Stepwise changes to a nanobody against a GCN5-related N-acetyltransferase

The target was a GCN5-related N-acetyltransferase from Staphylococcus massiliensis, possibly one domain of it: MLKIADTKEALNHCFEIRKQVFVDEQGVPPSLEIDQYEDEATHVLLTEYGCPIATGRFREYKDGIKIERVAVIKSHRKLGLGKKVLDYIEYQAKSNNKTKFYLNAQTQAIPFYESLGYYKYGDVFKDAGISHYAMVKEA

The starting binder was a 117-residue nanobody: EVQLVESGGGLVQPGGSLRLSCAASGGTFSKLNLGWFRQAPGKEREFVAAIIVRTGYTAYADSVKGRFTISADNSKNTAYLQMNSLKPEDTAVYYCAKVKERGSYDWGQGTLVTVSS

Predicted structure:
């Protein structure tokens, strides 16, 4: 089930999912995966049958929120779980009167975010060697 | 503004142990993400270990897994690097770092570790 990760155990599950997806699978150096926003951000965790399977985080950003670190473990992809995480984050943000949602999408993920109402802006840029576009959704 | 001061470096024989300290001041320690990096002469600075102080989550470079342990003590505003089973290739200046945006750090001054017979 989806929840805010507000315990040490739940937060560490979020970080372990990120390690599996970004470090082990995508090759992001461990030194680049952790950043200064870990304490500021609100982390979300999806568990199924006691197993941590998906995560994301969000923080205040400009006139809305920034959504970051959305990850689903490989064995559970293509089951709509990324959308579930995003929907939950957007719902939490709306509950705090934040209706503008920012993210940086890897270029291969752009069609996924466009199907959810996000649109690109600005130019392509690299982060940890991976091409991205900034995207935004207004609810 | 957080300031970082490393200590605990020195000369040690292969197979020996050292514990490095990184004292932090000027901020809220429990909100920091801290790392250790090292730089051997003529080489680039390389990642060693990191800790999310709030949760105790740790990450290590493959070259040090099983030998080095990063930890933090909130009561002393200090992070530690326990280095065991030291090898000559561990010889370097070791830097404590405050993690900022990806790939961006605030650095301490460094402490020299020499592993030699």
């Amino acid at each position: 089930m989806l929840k805010i990760a507000d315990t040490k155990e739940a937060l560490n599950h979020c970080f372990e999912i990120r390690k599996q997806v970004f470090v082990d699978e995508q090759g992001v150096p461990p030194s680049l995966e952790i950043d200064q926003y870990e304490d500021e951000a609100t982390h979300v965790l999806l568990t199924e049958y006691g197993c941590p399977i998906a995560t994301g985080r969000f923080r205040e950003y400009k006139d809305g929120i920034k959504i970051e670190r959305v990850a689903v473990i490989k064995s559970h992809r293509k089951l709509g779980l990324g959308k579930k995480v995003l929907d939950y984050i957007e719902y939490q943000a709306k509950s705090n009167n934040k209706t503008k949602f920012y993210l940086n999408a890897q270029t291969q993920a752009i069609p996924f975010y466009e199907s959810l109402g996000y649109y690109k802006y600005g130019d392509v840029f690299k982060d940890a060697g991976i091409s991205h576009y900034a995207m935004v959704k207004e609810a | 503004e957080v300031q970082l001061v490393e200590s605990g470096g020195g000369l040690v024989q292969p197979g020996g142990s050292l514990r490095l300290s990184c004292a932090a001041s000027g901020g809220t320690f429990s909100k920091l993400n801290l790392g250790w990096f090292r730089q051997a002469p003529g080489k680039e600075r390389e990642f060693v270990a990191a800790i999310i102080v709030r949760t105790g989550y740790t990450a290590y470079a493959d070259s040090v897994k099983g030998r080095f342990t990063i930890s933090a003590d909130n009561s002393k505003n200090t992070a530690y690097l326990q280095m065991n089973s030291l090898k000559p290739e561990d010889t370097a200046v070791y830097y404590c770092a405050k993690v900022k945006e990806r790939g961006s750090y605030d650095w301490g001054q460094g402490t020299l570790v020499t592993v030699s017979s």

The target site centred on a loop running from Ile34 to Tyr37. Around it lay helical residues, including Leu11, Phe15, Ser31 and Asp39, and a strand residue, Asp127. Numbering is sequential along each chain and follows no antibody scheme.

Every structure and binding effect described here was predicted by computation, not measured. Each step altered the best design so far, called the parent, and was compared with it.

1. I52T and V99H were made together. In the nanobody, Ile52 of CDR2 had rested against target Phe15 and Ile34, and Val99 of CDR3 against target Asp35. The pair was strongly disfavored by the calculation and was dropped. No reliable binding pose emerged. Both changes put polar groups in place of hydrocarbon, but their effects could not be separated.

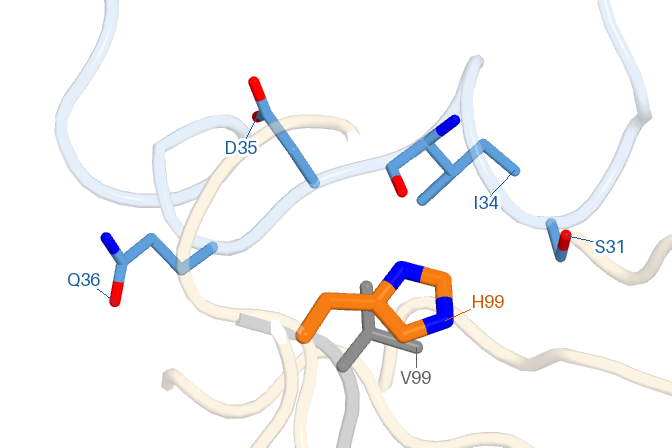
V99H is shown near target Ser31, Ile34, Asp35 and Gln36, with the old side chain gray, the new one orange and target residues blue. The close-ups each come from a single predicted structure, whose polar contacts are dashed; the discussion ignores those that don't recur across predictions.

2. R102L replaced a CDR3 arginine that formed a salt bridge with target Asp127 and touched target Leu32, hydrogen-bonding to its backbone. It also lay near the like-charged target Arg69. The variant came out behind in the prediction and was set aside. Its placement was uncertain, but leucine can form neither polar link, and that loss probably outweighed any relief from charge repulsion.

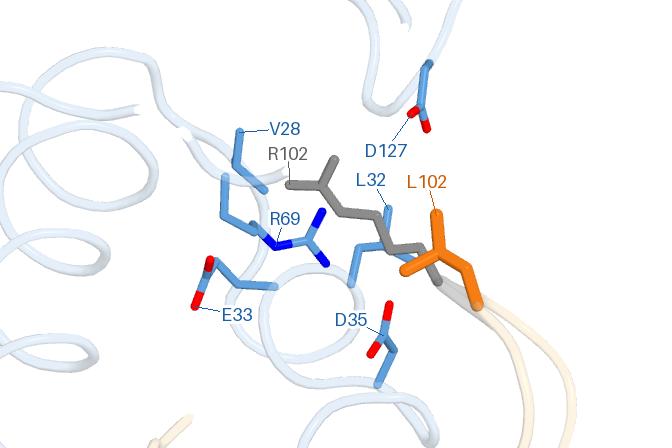
R102L is shown with target Leu32, Arg69 and Asp127.

3. N33Q lengthened a CDR1 residue that touched target Ile34 and hydrogen-bonded to the backbone of Asp35, while R102G removed the side chain paired with target Asp127. Together they were predicted to weaken binding greatly, so the parent stayed. The complex could not be modelled with confidence. Losing the arginine plausibly contributed, as in step 2, while the glutamine's effect remained unknown.

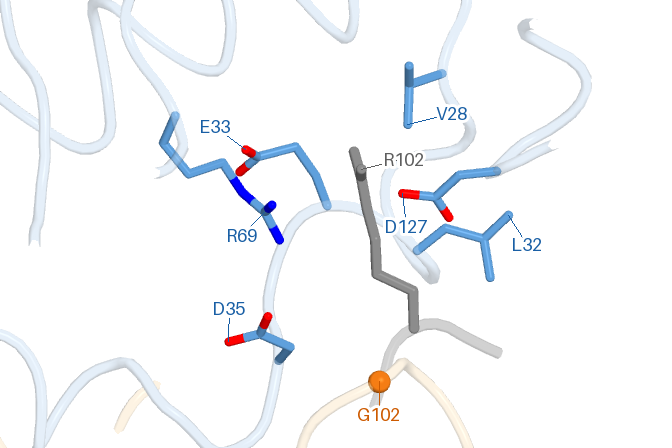
R102G is laid onto the parent's pose near target Leu32, Arg69 and Asp127.

4. N33S shortened the same CDR1 residue, and T55V replaced a CDR2 threonine that touched target Leu11 and hydrogen-bonded to Asn12. The modelled interaction got stronger, and this design became the parent. Ser33 kept the bond to the target's Asp35 backbone, while Val55 lay against target Leu11 and Phe15. Nanobody Ile52 also reached target Glu38, and nanobody Tyr57 lost touch with target Asn12. Better nonpolar packing may have helped, but neither change could be credited alone.

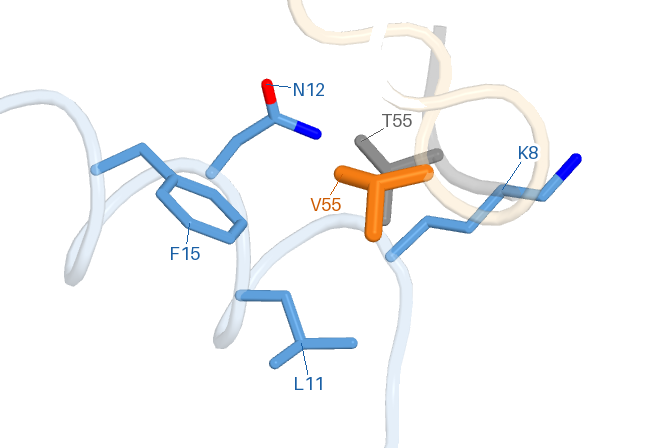
T55V is shown with target Lys8, Leu11, Asn12 and Phe15.

5. I52N put an amide where the CDR2 isoleucine had met target Phe15, Ile34 and Glu38. The variant scored far below the parent and was discarded. It yielded no dependable pose. A polar group probably fitted poorly between the target's two hydrophobic side chains, a reading consistent with I52T in step 1.

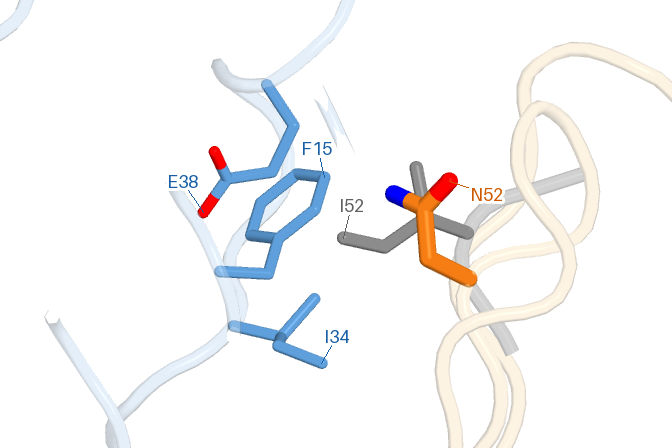
I52N is shown with target Phe15, Ile34 and Glu38.

6. R54D reversed the charge of a CDR2 residue salt-bridged to target Asp39, and Y57W enlarged a CDR2 ring lying against target Phe15 and Ile34. The calculation heavily disfavored the combination, which was not kept. No credible complex was obtained. Aspartate may have been repelled by the target's acidic Glu38 and Asp39, or tryptophan may have been too bulky.

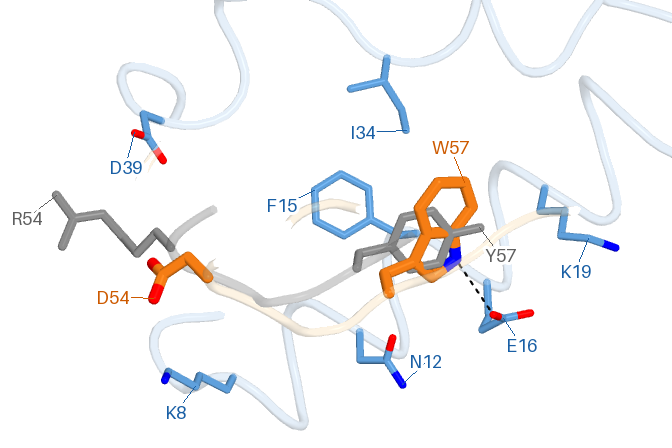
Y57W and R54D are shown with target residues including Phe15, Ile34 and Asp39.

7. Y57F removed only the hydroxyl from the tyrosine beside target Phe15 and Ile34. It was predicted to weaken binding, and tyrosine was retained. The phenylalanine still touched both residues and also reached target Lys19, so the contacts did not explain the decline.

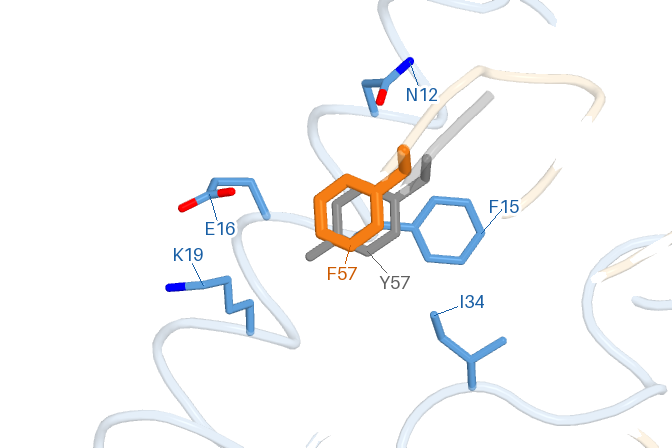
Y57F is shown with target Phe15, Lys19 and Ile34.

8. V99K and E101Y both altered CDR3, where Val99 touched target Asp35 and Glu101 only grazed target Gln36 and Tyr37. The design came out far behind in the prediction and was abandoned. Its binding geometry was unresolved. Lysine near an aspartate might look attractive, but either larger side chain could have disrupted the fit against the target loop.

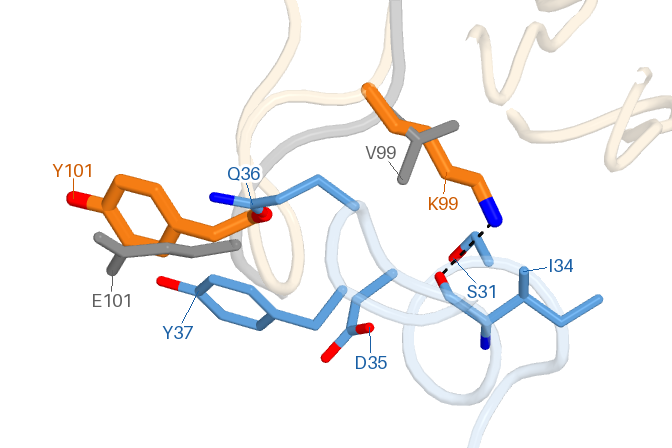
V99K and E101Y are shown with the target loop from Ile34 to Tyr37.

9. R54F exchanged the CDR2 arginine, and its salt bridge to target Asp39, for an aromatic ring. The change was favored by the calculation and carried forward. Phe54 lay against target Leu11, Glu38 and Asp39. Exposed salt bridges often contribute little because water competes for both partners, so broader packing that included Leu11 was probably worth more.

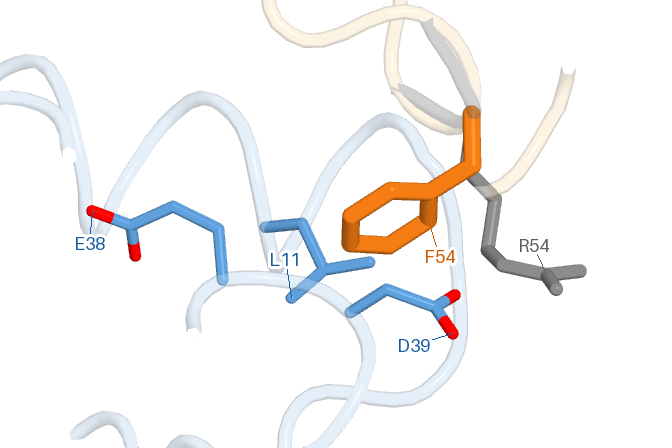
R54F is shown with target Leu11, Glu38 and Asp39.

10. Y57T put a small residue in place of the CDR2 tyrosine, which in this parent touched target Phe15, Glu16 and Ile34. The modelled interaction got much weaker, and the change was rejected. No trustworthy pose was found. Threonine kept a hydroxyl but probably could not cover the same surface. With step 7, this suggested that both the ring and its hydroxyl mattered.

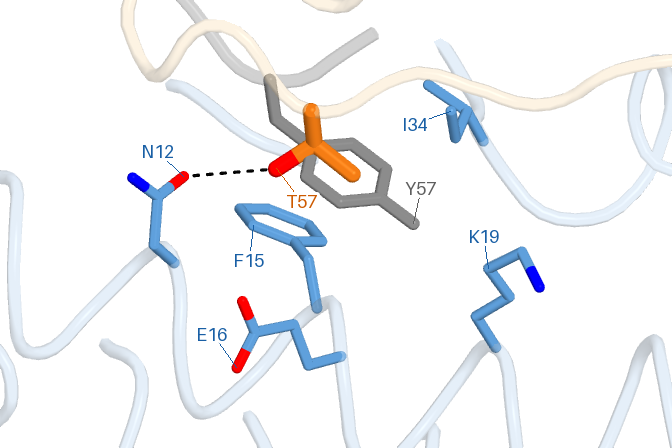
Y57T is shown with target Phe15, Glu16 and Ile34.

11. V55T restored threonine where valine touched target Leu11 and Phe15, and R102K substituted lysine for the arginine linked to target Asp127 and the Leu32 backbone. The variant scored far below the parent, which remained in place. The prediction settled on no convincing arrangement. Lysine keeps the charge but lacks arginine's forked hydrogen-bonding group, a possible cause, although the threonine may have shared responsibility.

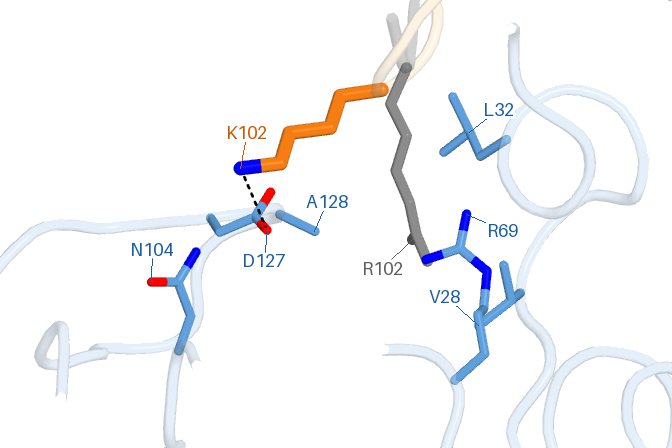
R102K is shown with target Leu32, Arg69 and Asp127.

12. S33R and F54K introduced two long, positive side chains. Nanobody Ser33 had bonded to the target's Asp35 backbone, and nanobody Phe54 had covered target Leu11, Glu38 and Asp39. The pair was predicted to weaken binding sharply and went no further. Without a reliable pose, crowding at position 33 and lost packing at 54 were both plausible. Adding positive charge near acidic residues was not sufficient.

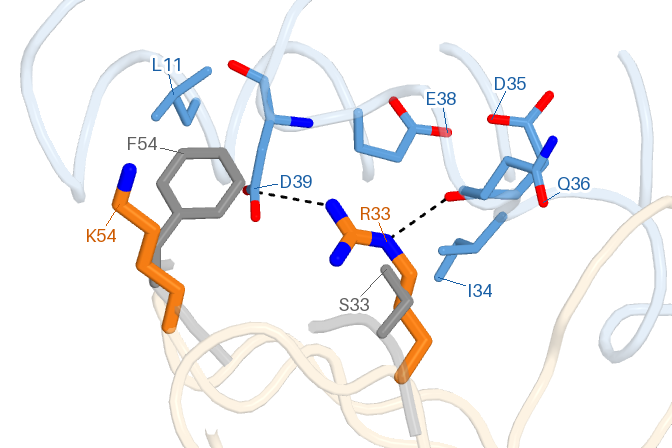
S33R and F54K are shown with target Leu11, Asp35, Glu38 and Asp39.

13. V99I added one carbon to the CDR3 valine touching target Asp35. It came out far ahead in the prediction and became the parent. Ile99 now packed against target Ile34. Nanobody Val55 gained contact with target Lys8, nanobody Lys100 packed against target Gln36, and nanobody Arg102 no longer sat close to target Arg69. The extra carbon apparently supplied a hydrophobic contact, which the histidine and lysine tried earlier were less suited to make.

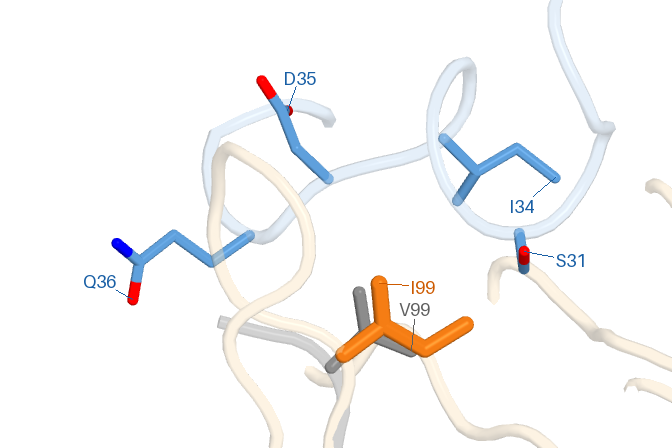
V99I is shown with target Ser31, Ile34, Asp35 and Gln36.

14. V55N placed an amide where the CDR2 valine touched target Lys8, Leu11 and Phe15. Predicted binding was essentially unchanged, and valine stayed. Asn55 lost Leu11, kept Phe15 and hydrogen-bonded to the Lys8 backbone. Nanobody Tyr57 gained a hydrogen bond to target Glu16, while nanobody Lys31 lost contact with target Asp39. The new bonds seemed to offset the lost packing.

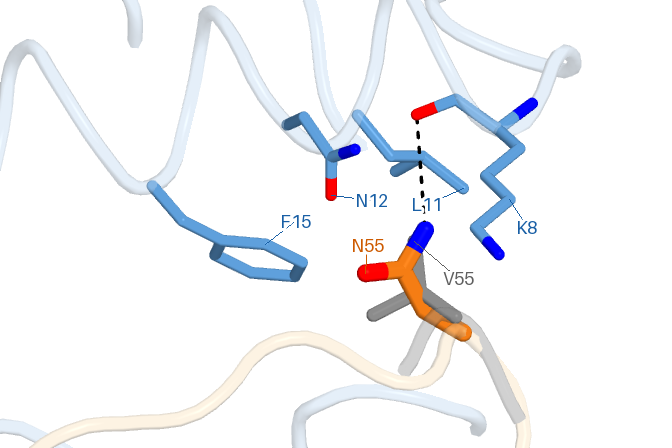
V55N is shown with target Lys8, Leu11, Asn12 and Phe15.

15. Y105F removed the CDR3 hydroxyl that bonded to the backbone of target Ser31. The variant scored about level with the parent and was not adopted. Phe105 still rested against that serine, suggesting that the hydrogen bond added little over the ring alone.

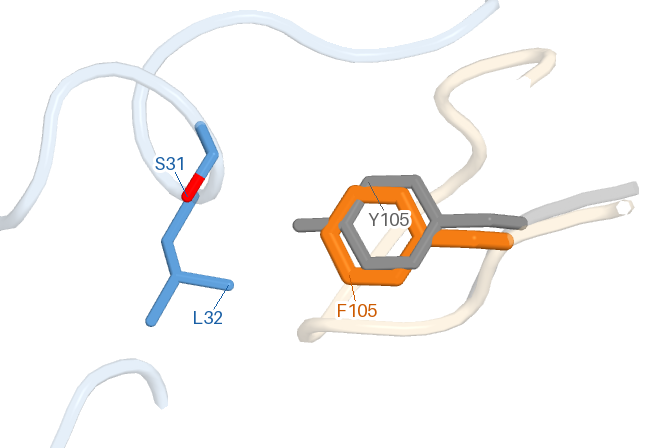
Y105F is shown with target Ser31 and Leu32.

The best design came from step 13 and carried N33S, R54F, T55V and V99I. It scored far above the starting nanobody, with a confidently predicted interface: EVQLVESGGGLVQPGGSLRLSCAASGGTFSKLSLGWFRQAPGKEREFVAAIIVFVGYTAYADSVKGRFTISADNSKNTAYLQMNSLKPEDTAVYYCAKIKERGSYDWGQGTLVTVSS

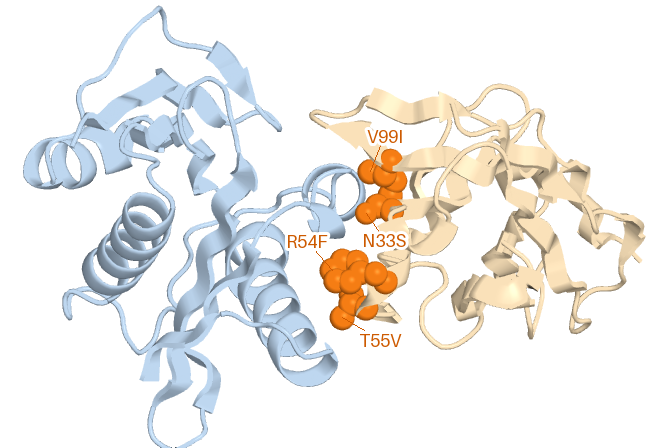
The final complex is shown with the target pale blue, the nanobody pale orange and side chains that differ from the start as orange spheres.

Against this target, the predictions favored nonpolar packing around its Leu11, Phe15 and Ile34, supplied by nanobody Ile52, Phe54, Tyr57 and Ile99. They also favored keeping nanobody Arg102 opposite target Asp127, and the preferred designs had a small hydrogen-bonding residue at nanobody position 33 facing the target's Asp35 backbone. Framework Phe37 and Phe47 of the nanobody rested against target Ser31 but were never varied. Nanobody position 55 accepted valine or asparagine, and 105 accepted tyrosine or phenylalanine. The calculations argued against a polar residue at 52 and against replacing Tyr57 or Arg102. Designs with a newly introduced charged residue at 33, 54 or 99 also fared badly, although those changes were only tried in pairs.